Reading a nanobody interface with PqqD

Let us begin with a tryptophan. It lies on a strand of our target, coenzyme PQQ synthesis protein D (PqqD), and all three CDR loops of our starting nanobody lean against it. Every structure and every effect on binding described here is a computational prediction, not a measurement.

Here is the target: MTVKLRKGIAVTTTEYGGVLLDEKDGSYWQLNDTSIIVVETLAAGQTPEAAVERIVAEFDVERAEAEADVAQLTQQLVEAKILRP

And here is the starting binder, 126 residues long: EVQLVESGGGLVQPGGSLRLSCAASGRTFSISIMAWYRQAPGKGRELVAGILTNIGTAYADSVKGRFTISRDNAKNTLYLQMNSLRPEDTAVYYCAAIDLSSDGWDKSNEDNYAYWGQGTLVTVSS

Co-folded model of the target and the binder:
């Protein structure tokens, strides 16, 4: 089960984190470090498990905590219509 | 359904700091975006900072580097840490929230916000 960024939404990664841009109206969000990992990974067609692996590798968190965070973030992004199935 | 109550405003000298709090109650699980808006006398309300769940933030250019928005989901409380305050920051500050069921993540459109607090006054003056 894969998800995609909604058309008209772009992600740009910088040295200081990611930016989520709505190209339709120019609004944007500065993403935190874990959120950019989740967004980039899922937008590239990879799995939530791949996002978890990246988060565990970069941050001092338990895997179970990272799994819960990724699941919650994915659900929130889909409900906010940033990601779509 | 959701009630928002701001606190923490007051009188502060230029260069000082304040931390605003916004306590959320009711059906808080339905909130996707929270934001601080402010309204100076004689002006319209403007976005100060927004937070998308706990994954993303945005700031008005005038407050970047000075203000920090954060959210404590366990306490259902939104915060705005305001440092290096200036007289132009004087305003009534409002907490606002977008329902998950709404169209959006467009934090700058006031019409997207279903829930508003009554405001807390911040005065920055000598």
């Amino acid at each position: 089960m894969t998800v995609k960024l909604r058309k008209g939404i772009a992600v740009t990664t910088t040295e200081y984190g990611g930016v989520l841009l709505d190209e339709k109206d120019g609004s944007y969000w500065q993403l935190n470090d874990t959120s950019i990992i989740v967004v980039e990974t899922l937008a590239a067609g990879q799995t939530p498990e791949a996002a978890v692996e990246r988060i565990v590798a970069e941050f001092d968190v338990e895997r179970a905590e990272a799994e819960a965070d990724v699941a919650q973030l994915t659900q929130q992004l889909v409900e906010a219509k940033i990601l779509r199935p | 359904e959701v009630q928002l109550v701001e606190s923490g405003g007051g009188l502060v000298q230029p260069g000082g700091s304040l931390r605003l709090s916004c306590a959320a109650s009711g059906r808080t699980f339905s909130i996707s975006i929270m934001a601080w808006y402010r309204q100076a006398p004689g002006k319209g309300r403007e976005l100060v900072a927004g937070i998308l769940t706990n994954i993303g933030t945005a700031y008005a250019d005038s407050v970047k580097g000075r203000f920090t928005i954060s959210r404590d989901n366990a306490k259902n409380t939104l915060y705005l840490q305001m440092n290096s305050l200036r007289p132009e920051d004087t305003a009534v500050y409002y907490c606002a929230a977008i329902d998950l069921s709404s169209d959006g993540w467009d934090k700058s459109n006031e019409d997207n916000y279903a829930y508003w607090g009554q405001g807390t006054l911040v005065t920055v003056s000598s």

Numbering runs sequentially along each chain, with no antibody scheme, which makes our tryptophan Trp29. Nearby, the binder's CDR2 pairs its backbone with target Gln30 and Asn32 and reaches the helix carrying target Gln76 and Glu79. Each mutant is made from, and compared with, the best binder so far, which we call the parent.

Mutant 1 combines S32L in CDR1, T53R in CDR2 and K107P in CDR3. Binder Ser32 has no steady partner, Thr53 rests on target Gln76, and Lys107 lies against target Trp29 while hydrogen-bonding to the backbone of neighbouring Tyr28. Predicted affinity rises sharply, and this becomes the parent. Leu32 now meets target Ala80, Arg53 keeps Gln76 and adds a salt bridge to target Glu79, and Pro107 keeps Trp29. Binder Asn54 and Ile55 also gain contact with Gln76, although Ile55 loses its packing against target Ser35 and Leu73, and the hydrogen bonds from binder Lys107 and Lys64 to Tyr28 disappear. A firmer hold on the helix is a plausible explanation, but we cannot credit any single edit.

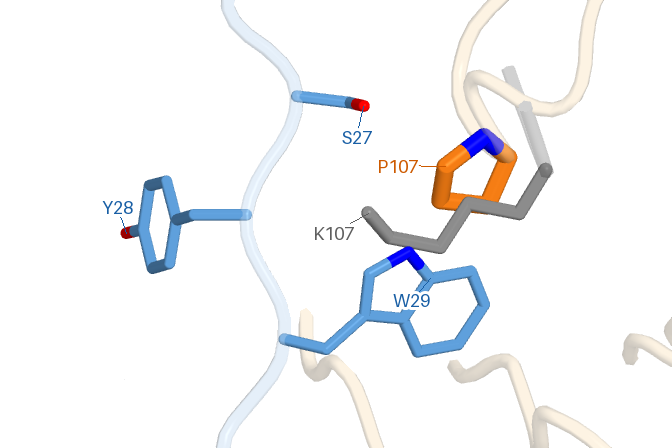
K107P beside target Ser27, Tyr28 and Trp29, with the old side chain in gray, the new one in orange and target residues in blue. Each close-up shows one of several predicted models, with close polar atoms joined by dashes; some don't hold up in repeat predictions, and the text doesn't count them.

Mutant 2 carries L52I and I55R in CDR2, with D106T in CDR3. Binder Leu52 touches target Trp29. Ile55 nestles among target Gln76, Leu77 and Ile82, with backbone hydrogen bonds to target Asn32 and Ser35, while Asp106 sits by target Asp25 and Ser27. The calculation strongly disfavors this mutant and cannot place it reliably. Arginine may be too long and too charged for a largely nonpolar niche, though the other edits could contribute.

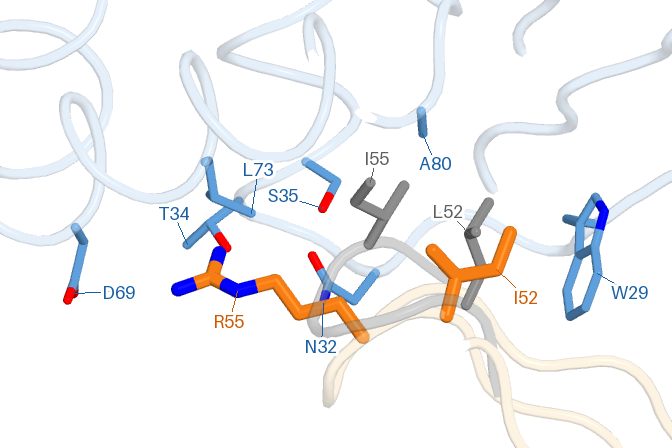
I55R and L52I laid onto the parent's pose, with target Trp29, Asn32, Ser35 and Leu73.

Mutant 3 pairs I51L in CDR2 with W105L in CDR3. Binder Ile51 only grazes target Trp29, whereas Trp105 spreads over target Ile9, Leu20, Asp22 and Ile82 and hydrogen-bonds to that aspartate. The pair comes out ahead in the prediction, and both edits are carried forward. Leu105 retains Ile82 and makes a backbone hydrogen bond to Trp29, while Leu51 stays marginal. Binder Leu100 and Asp106 settle against target Glu79 and Asp25, respectively. Perhaps the smaller side chain lets CDR3 seat better, but the two edits are not tested apart.

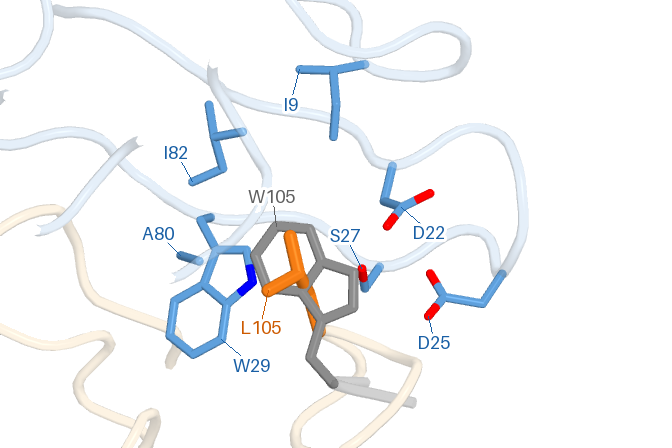
W105L among target Ile9, Asp22, Trp29 and Ile82.

Mutant 4 has one edit, L100Y, at the CDR3 leucine that rests against target Glu79. Predicted affinity falls. The tyrosine only brushes target Glu79 and Lys81, and binder Ile55 loses touch with target Ile82. The rigid ring seems to fit this spot less well than leucine does.

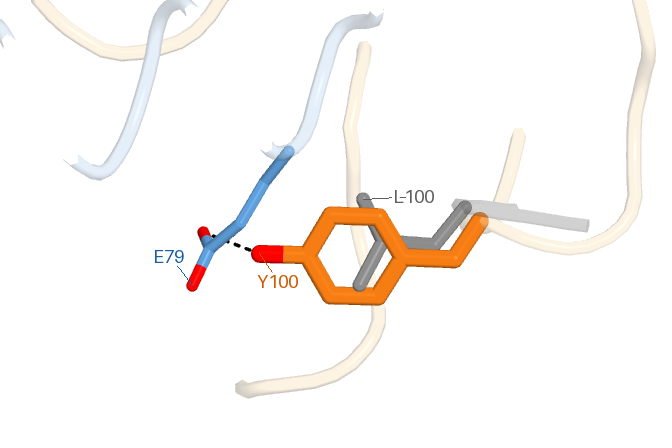
L100Y next to target Glu79.

Mutant 5 joins L52I with L105S. Binder Leu52 lies on target Trp29, and Leu105 contacts target Ile82 and the same tryptophan, the latter through a backbone hydrogen bond. This one comes out far behind in the prediction. There is no trustworthy bound arrangement to inspect. Serine would give up nonpolar contact, and isoleucine's branch near the backbone might fit poorly against Trp29, so either could be responsible.

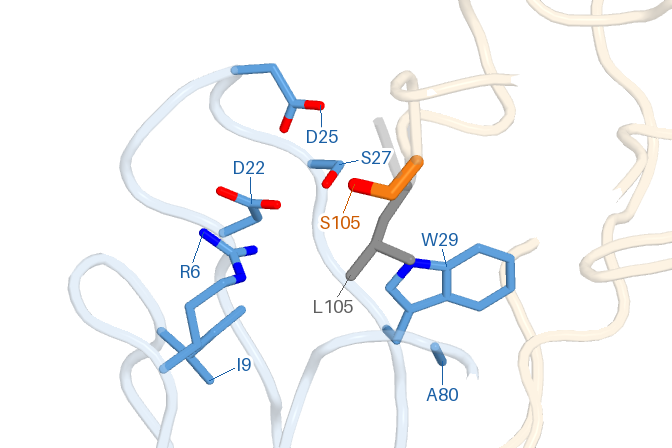
L105S superimposed on the parent's pose, with target Ile9, Asp22, Trp29 and Ala80.

Mutant 6 is L51Y, at a CDR2 leucine that hardly reaches target Trp29. The edit is computed to be unfavorable. Tyrosine is just as peripheral, but its neighbours change: binder Arg53 comes off target Gln76, and binder Asn54 trades its backbone hydrogen bond to Gln76 for another hydrogen bond to that residue while losing its bond to target Gln72. The added bulk probably acts indirectly, by shifting CDR2.

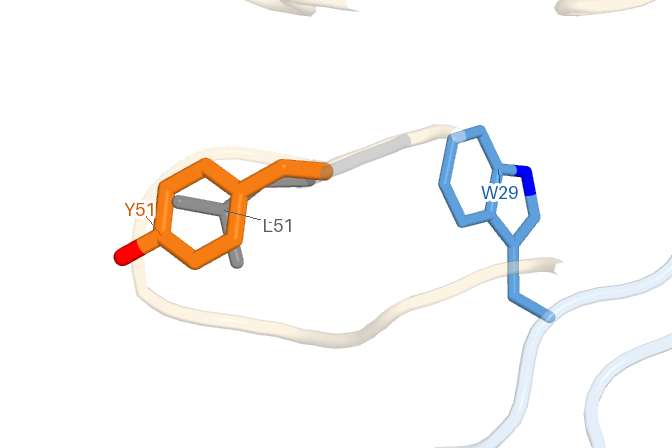
L51Y and target Trp29.

Mutant 7 brings G104S to a CDR3 glycine with no lasting target contact. The modelled interface improves, and we take this as the parent. Ser104 hydrogen-bonds to Asp25 in a target loop. A hydroxyl is a natural donor to a carboxylate, and since the edit stands alone, that bond is the likely reason.

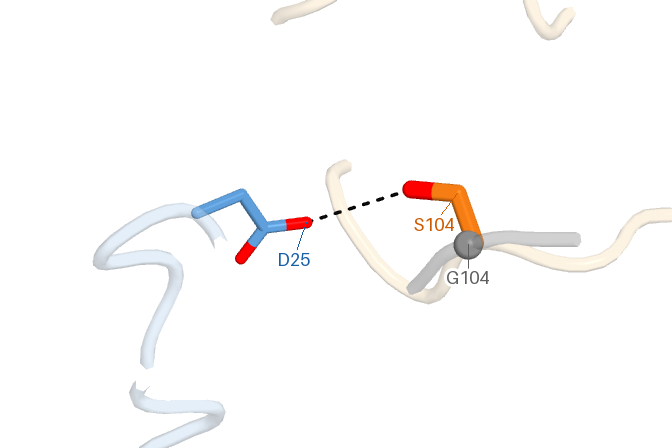
G104S beside target Asp25.

Mutant 8 combines I33L in CDR1 with L105V. Binder Ile33 leans on target Trp29, and Leu105 has its backbone bond to Trp29 and its contact with target Ile82. Predicted affinity falls steeply. Leu33 still meets the tryptophan, but Val105 exchanges both of leucine's partners for target Ala80. Binder Leu52 also picks up Ala80, and binder Ile55 leaves Ile82. Shape appears to matter even among similar nonpolar residues, although we cannot divide the cost between the edits.

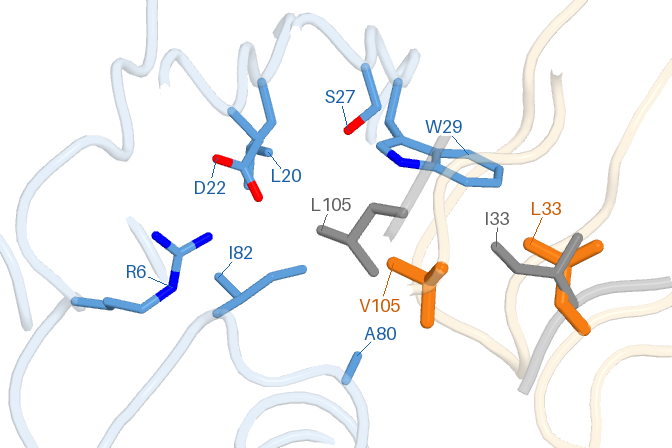
L105V and I33L with target Trp29, Ala80 and Ile82.

Mutant 9 is D106S. Binder Asp106 lies against target Ser27 and Asp25, which puts like charges close together. The calculation disfavors the edit. Serine scarcely reaches either partner, binder Ser104 loses its bond to Asp25, and binder Ile55 loses target Ile82, though binder Asp103 gains a backbone hydrogen bond to target Arg6. Apparently the aspartate's packing, and perhaps its support of the loop, outweighs any repulsion.

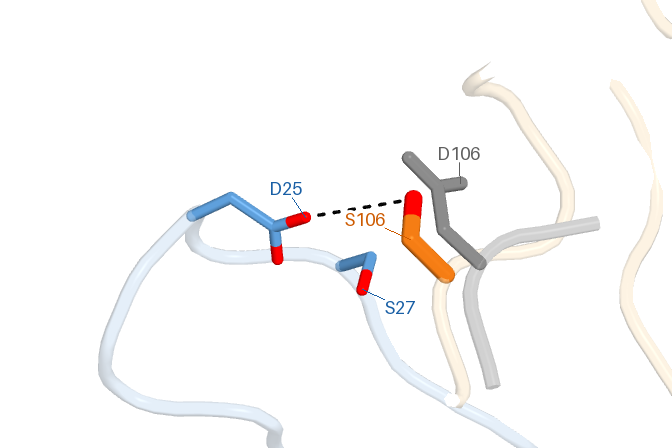
D106S near target Asp25 and Ser27.

Mutant 10 puts I55Y together with S102D in CDR3. Binder Ile55 occupies its niche by target Gln76, Leu77 and Ile82, while Ser102 just skims target Lys81. The combination is computed to be highly unfavorable, and its position on the target is uncertain. Tyrosine may crowd the niche and disturb the backbone pairing with target Asn32, but S102D cannot be ruled out.

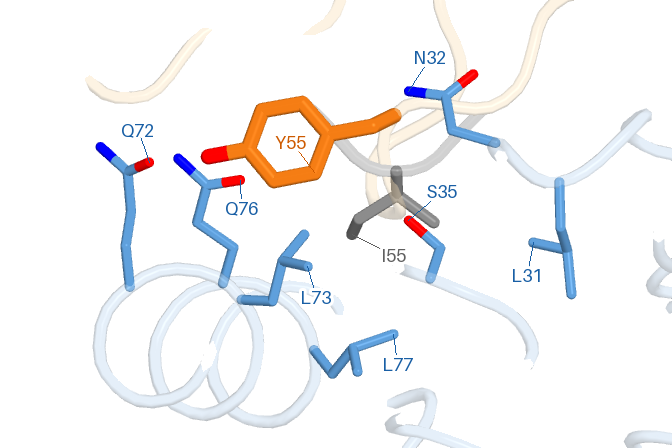
I55Y overlaid on the parent's pose, among target Asn32, Ser35, Leu73, Gln76 and Leu77.

Mutant 11 carries I33M, S102E and D106Y. In the parent, Ile33 meets target Trp29, Ser102 lightly touches target Lys81, and Asp106 adjoins target Asp25 and Ser27. The modelled interface deteriorates greatly. Yet Met33 keeps Trp29, Glu102 remains at the fringe of Lys81, and Tyr106 covers target Asp25, Gly26 and Ser27. Binder Leu100 does lose target Glu79, but the contacts do not explain so large a drop.

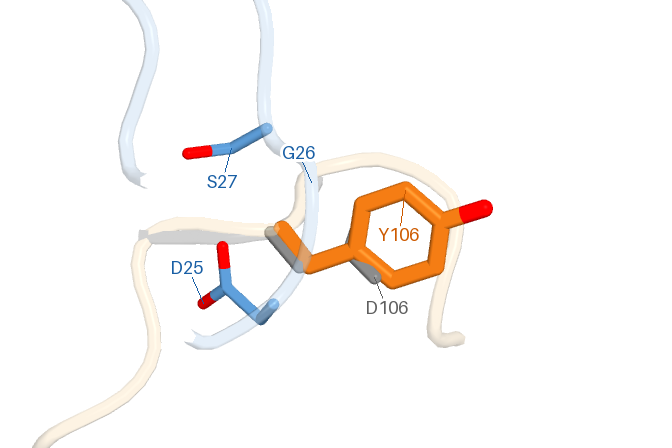
D106Y alongside target Asp25, Gly26 and Ser27.

Mutant 12 pairs G56S in CDR2 with D106Y. Binder Gly56 makes glancing contact with the target from Trp29 to Asn32, and Asp106 lies on target Asp25 and Ser27. The prediction puts this mutant far behind, with no dependable placement. A side chain at 56 might obstruct the backbone pairing on either side of it, although D106Y also appears in mutant 11 and may share the cost.

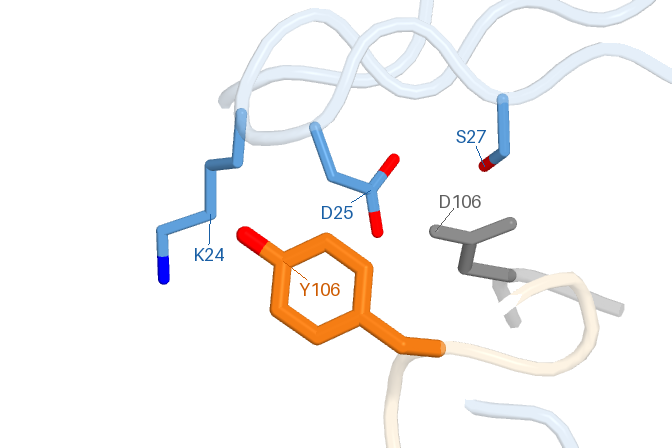
D106Y laid onto the parent's pose, with target Lys24, Asp25 and Ser27.

Mutant 13 is I33D alone, changing the CDR1 isoleucine that rests on target Trp29. Predicted affinity falls a long way, and no convincing complex emerges. The likely cause is that a carboxylate, which prefers water, replaces a nonpolar partner of the indole ring.

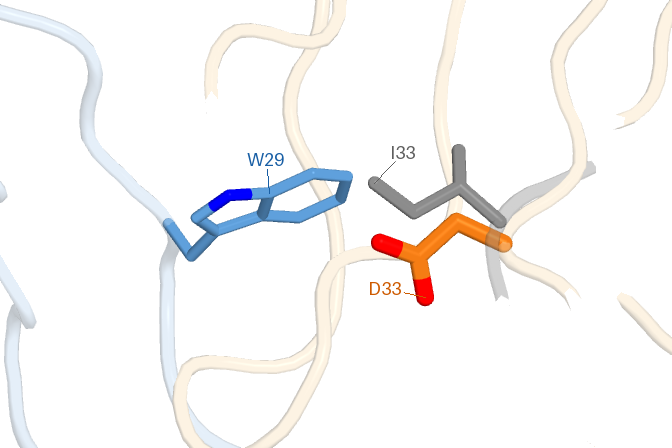
I33D superimposed on the parent's pose, beside target Trp29.

Mutant 14 combines N54D, G56L and L105P. Binder Asn54 makes backbone hydrogen bonds to target Asn32, Ser35 and Gln76, and also bonds to target Gln72. Gly56 skirts the target's Trp29 strand, and Leu105 engages target Trp29 and Ile82. The set is heavily disfavored by the calculation, which leaves the binding geometry unresolved. Each edit is a suspect: aspartate adds charge to a hydrogen-bond network, leucine adds bulk, and proline constrains the backbone and removes its amide hydrogen.

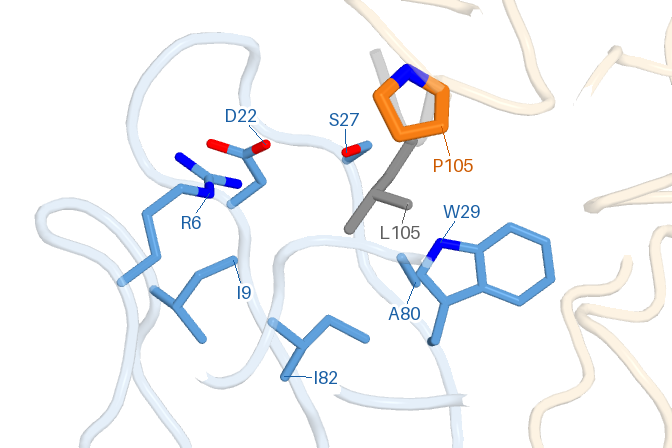
L105P overlaid on the parent's pose, with target Asp22, Trp29, Ala80 and Ile82.

Mutant 15 carries G50E, G56R and L100I. Both CDR2 glycines lie just within reach of target Trp29, and Leu100 rests against target Glu79. It comes out far behind in the prediction, without a credible docked structure. Long, charged side chains may find no room where the glycines sit, and the effect of L100I cannot be separated from theirs.

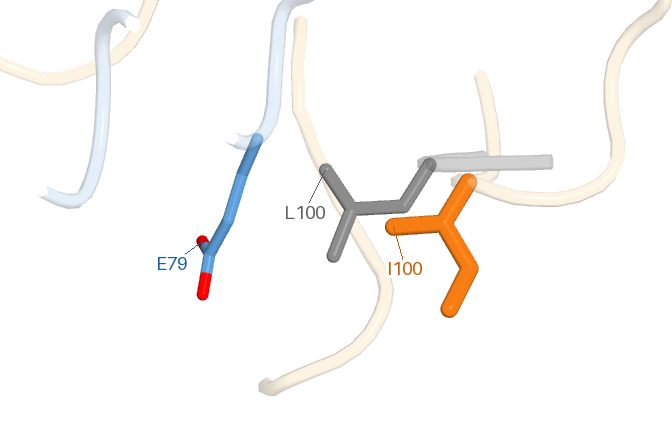
L100I laid onto the parent's pose, next to target Glu79.

Mutant 16 joins L52K with S102D. Binder Leu52 presses against target Trp29, and Ser102 grazes target Lys81. These edits are computed to be very unfavorable, and the model is too uncertain to read contacts from. Burying lysine's charge beside the tryptophan is a plausible cost, though S102D, shared with mutant 10, may also matter.

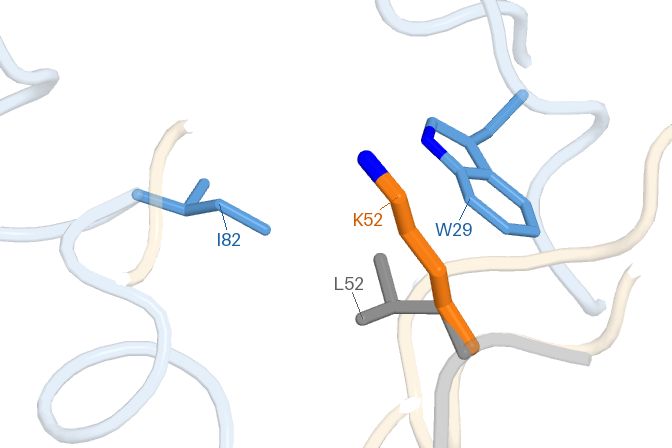
L52K superimposed on the parent's pose, with target Trp29 and Ile82.

The best design overall is therefore mutant 7, which carries S32L, I51L, T53R, G104S, W105L and K107P. Its predicted affinity is far above that of the starting binder, and its interface is modelled with confidence.

Here is its sequence: EVQLVESGGGLVQPGGSLRLSCAASGRTFSILIMAWYRQAPGKGRELVAGLLRNIGTAYADSVKGRFTISRDNAKNTLYLQMNSLRPEDTAVYYCAAIDLSSDSLDPSNEDNYAYWGQGTLVTVSS

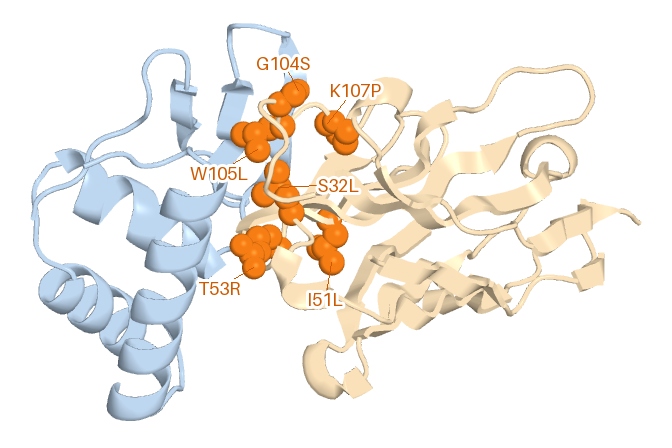
The whole final complex, with the target in pale blue, the binder in pale orange and the side chains that differ from the start as orange spheres.

So what does PqqD want from a binder? Around target Trp29, the predictions favor a nonpolar collar of binder Ile33, Leu52, Ala58 and Pro107. Next to it, they favor backbone pairing from binder Ile55 and Thr57 to target Asn32 and Gln30, with the isoleucine side chain tucked against target Leu77 and Ile82 and binder Asn54 supplying hydrogen bonds. Along the helix, the favored design offers Leu32 to target Ala80, and both Leu100 and the positive charge of Arg53 to target Glu79. In CDR3, it offers a hydrogen-bond donor at 104 to target Asp25, leucine at 105 to target Ile82, and aspartate at 106 despite the nearby like charge.

As for what to avoid in the binder, the predictions for single edits argue against aspartate at 33, tyrosine at 51 or 100, and serine at 106. Less directly, the combined edits caution against replacing Leu52 or Gly56, putting a large or charged residue at 55, adding an acid at 102, or using serine, valine or proline at 105. Above all, the predictions favor closely fitting aliphatic side chains around the tryptophan, with room left for the two backbones to meet.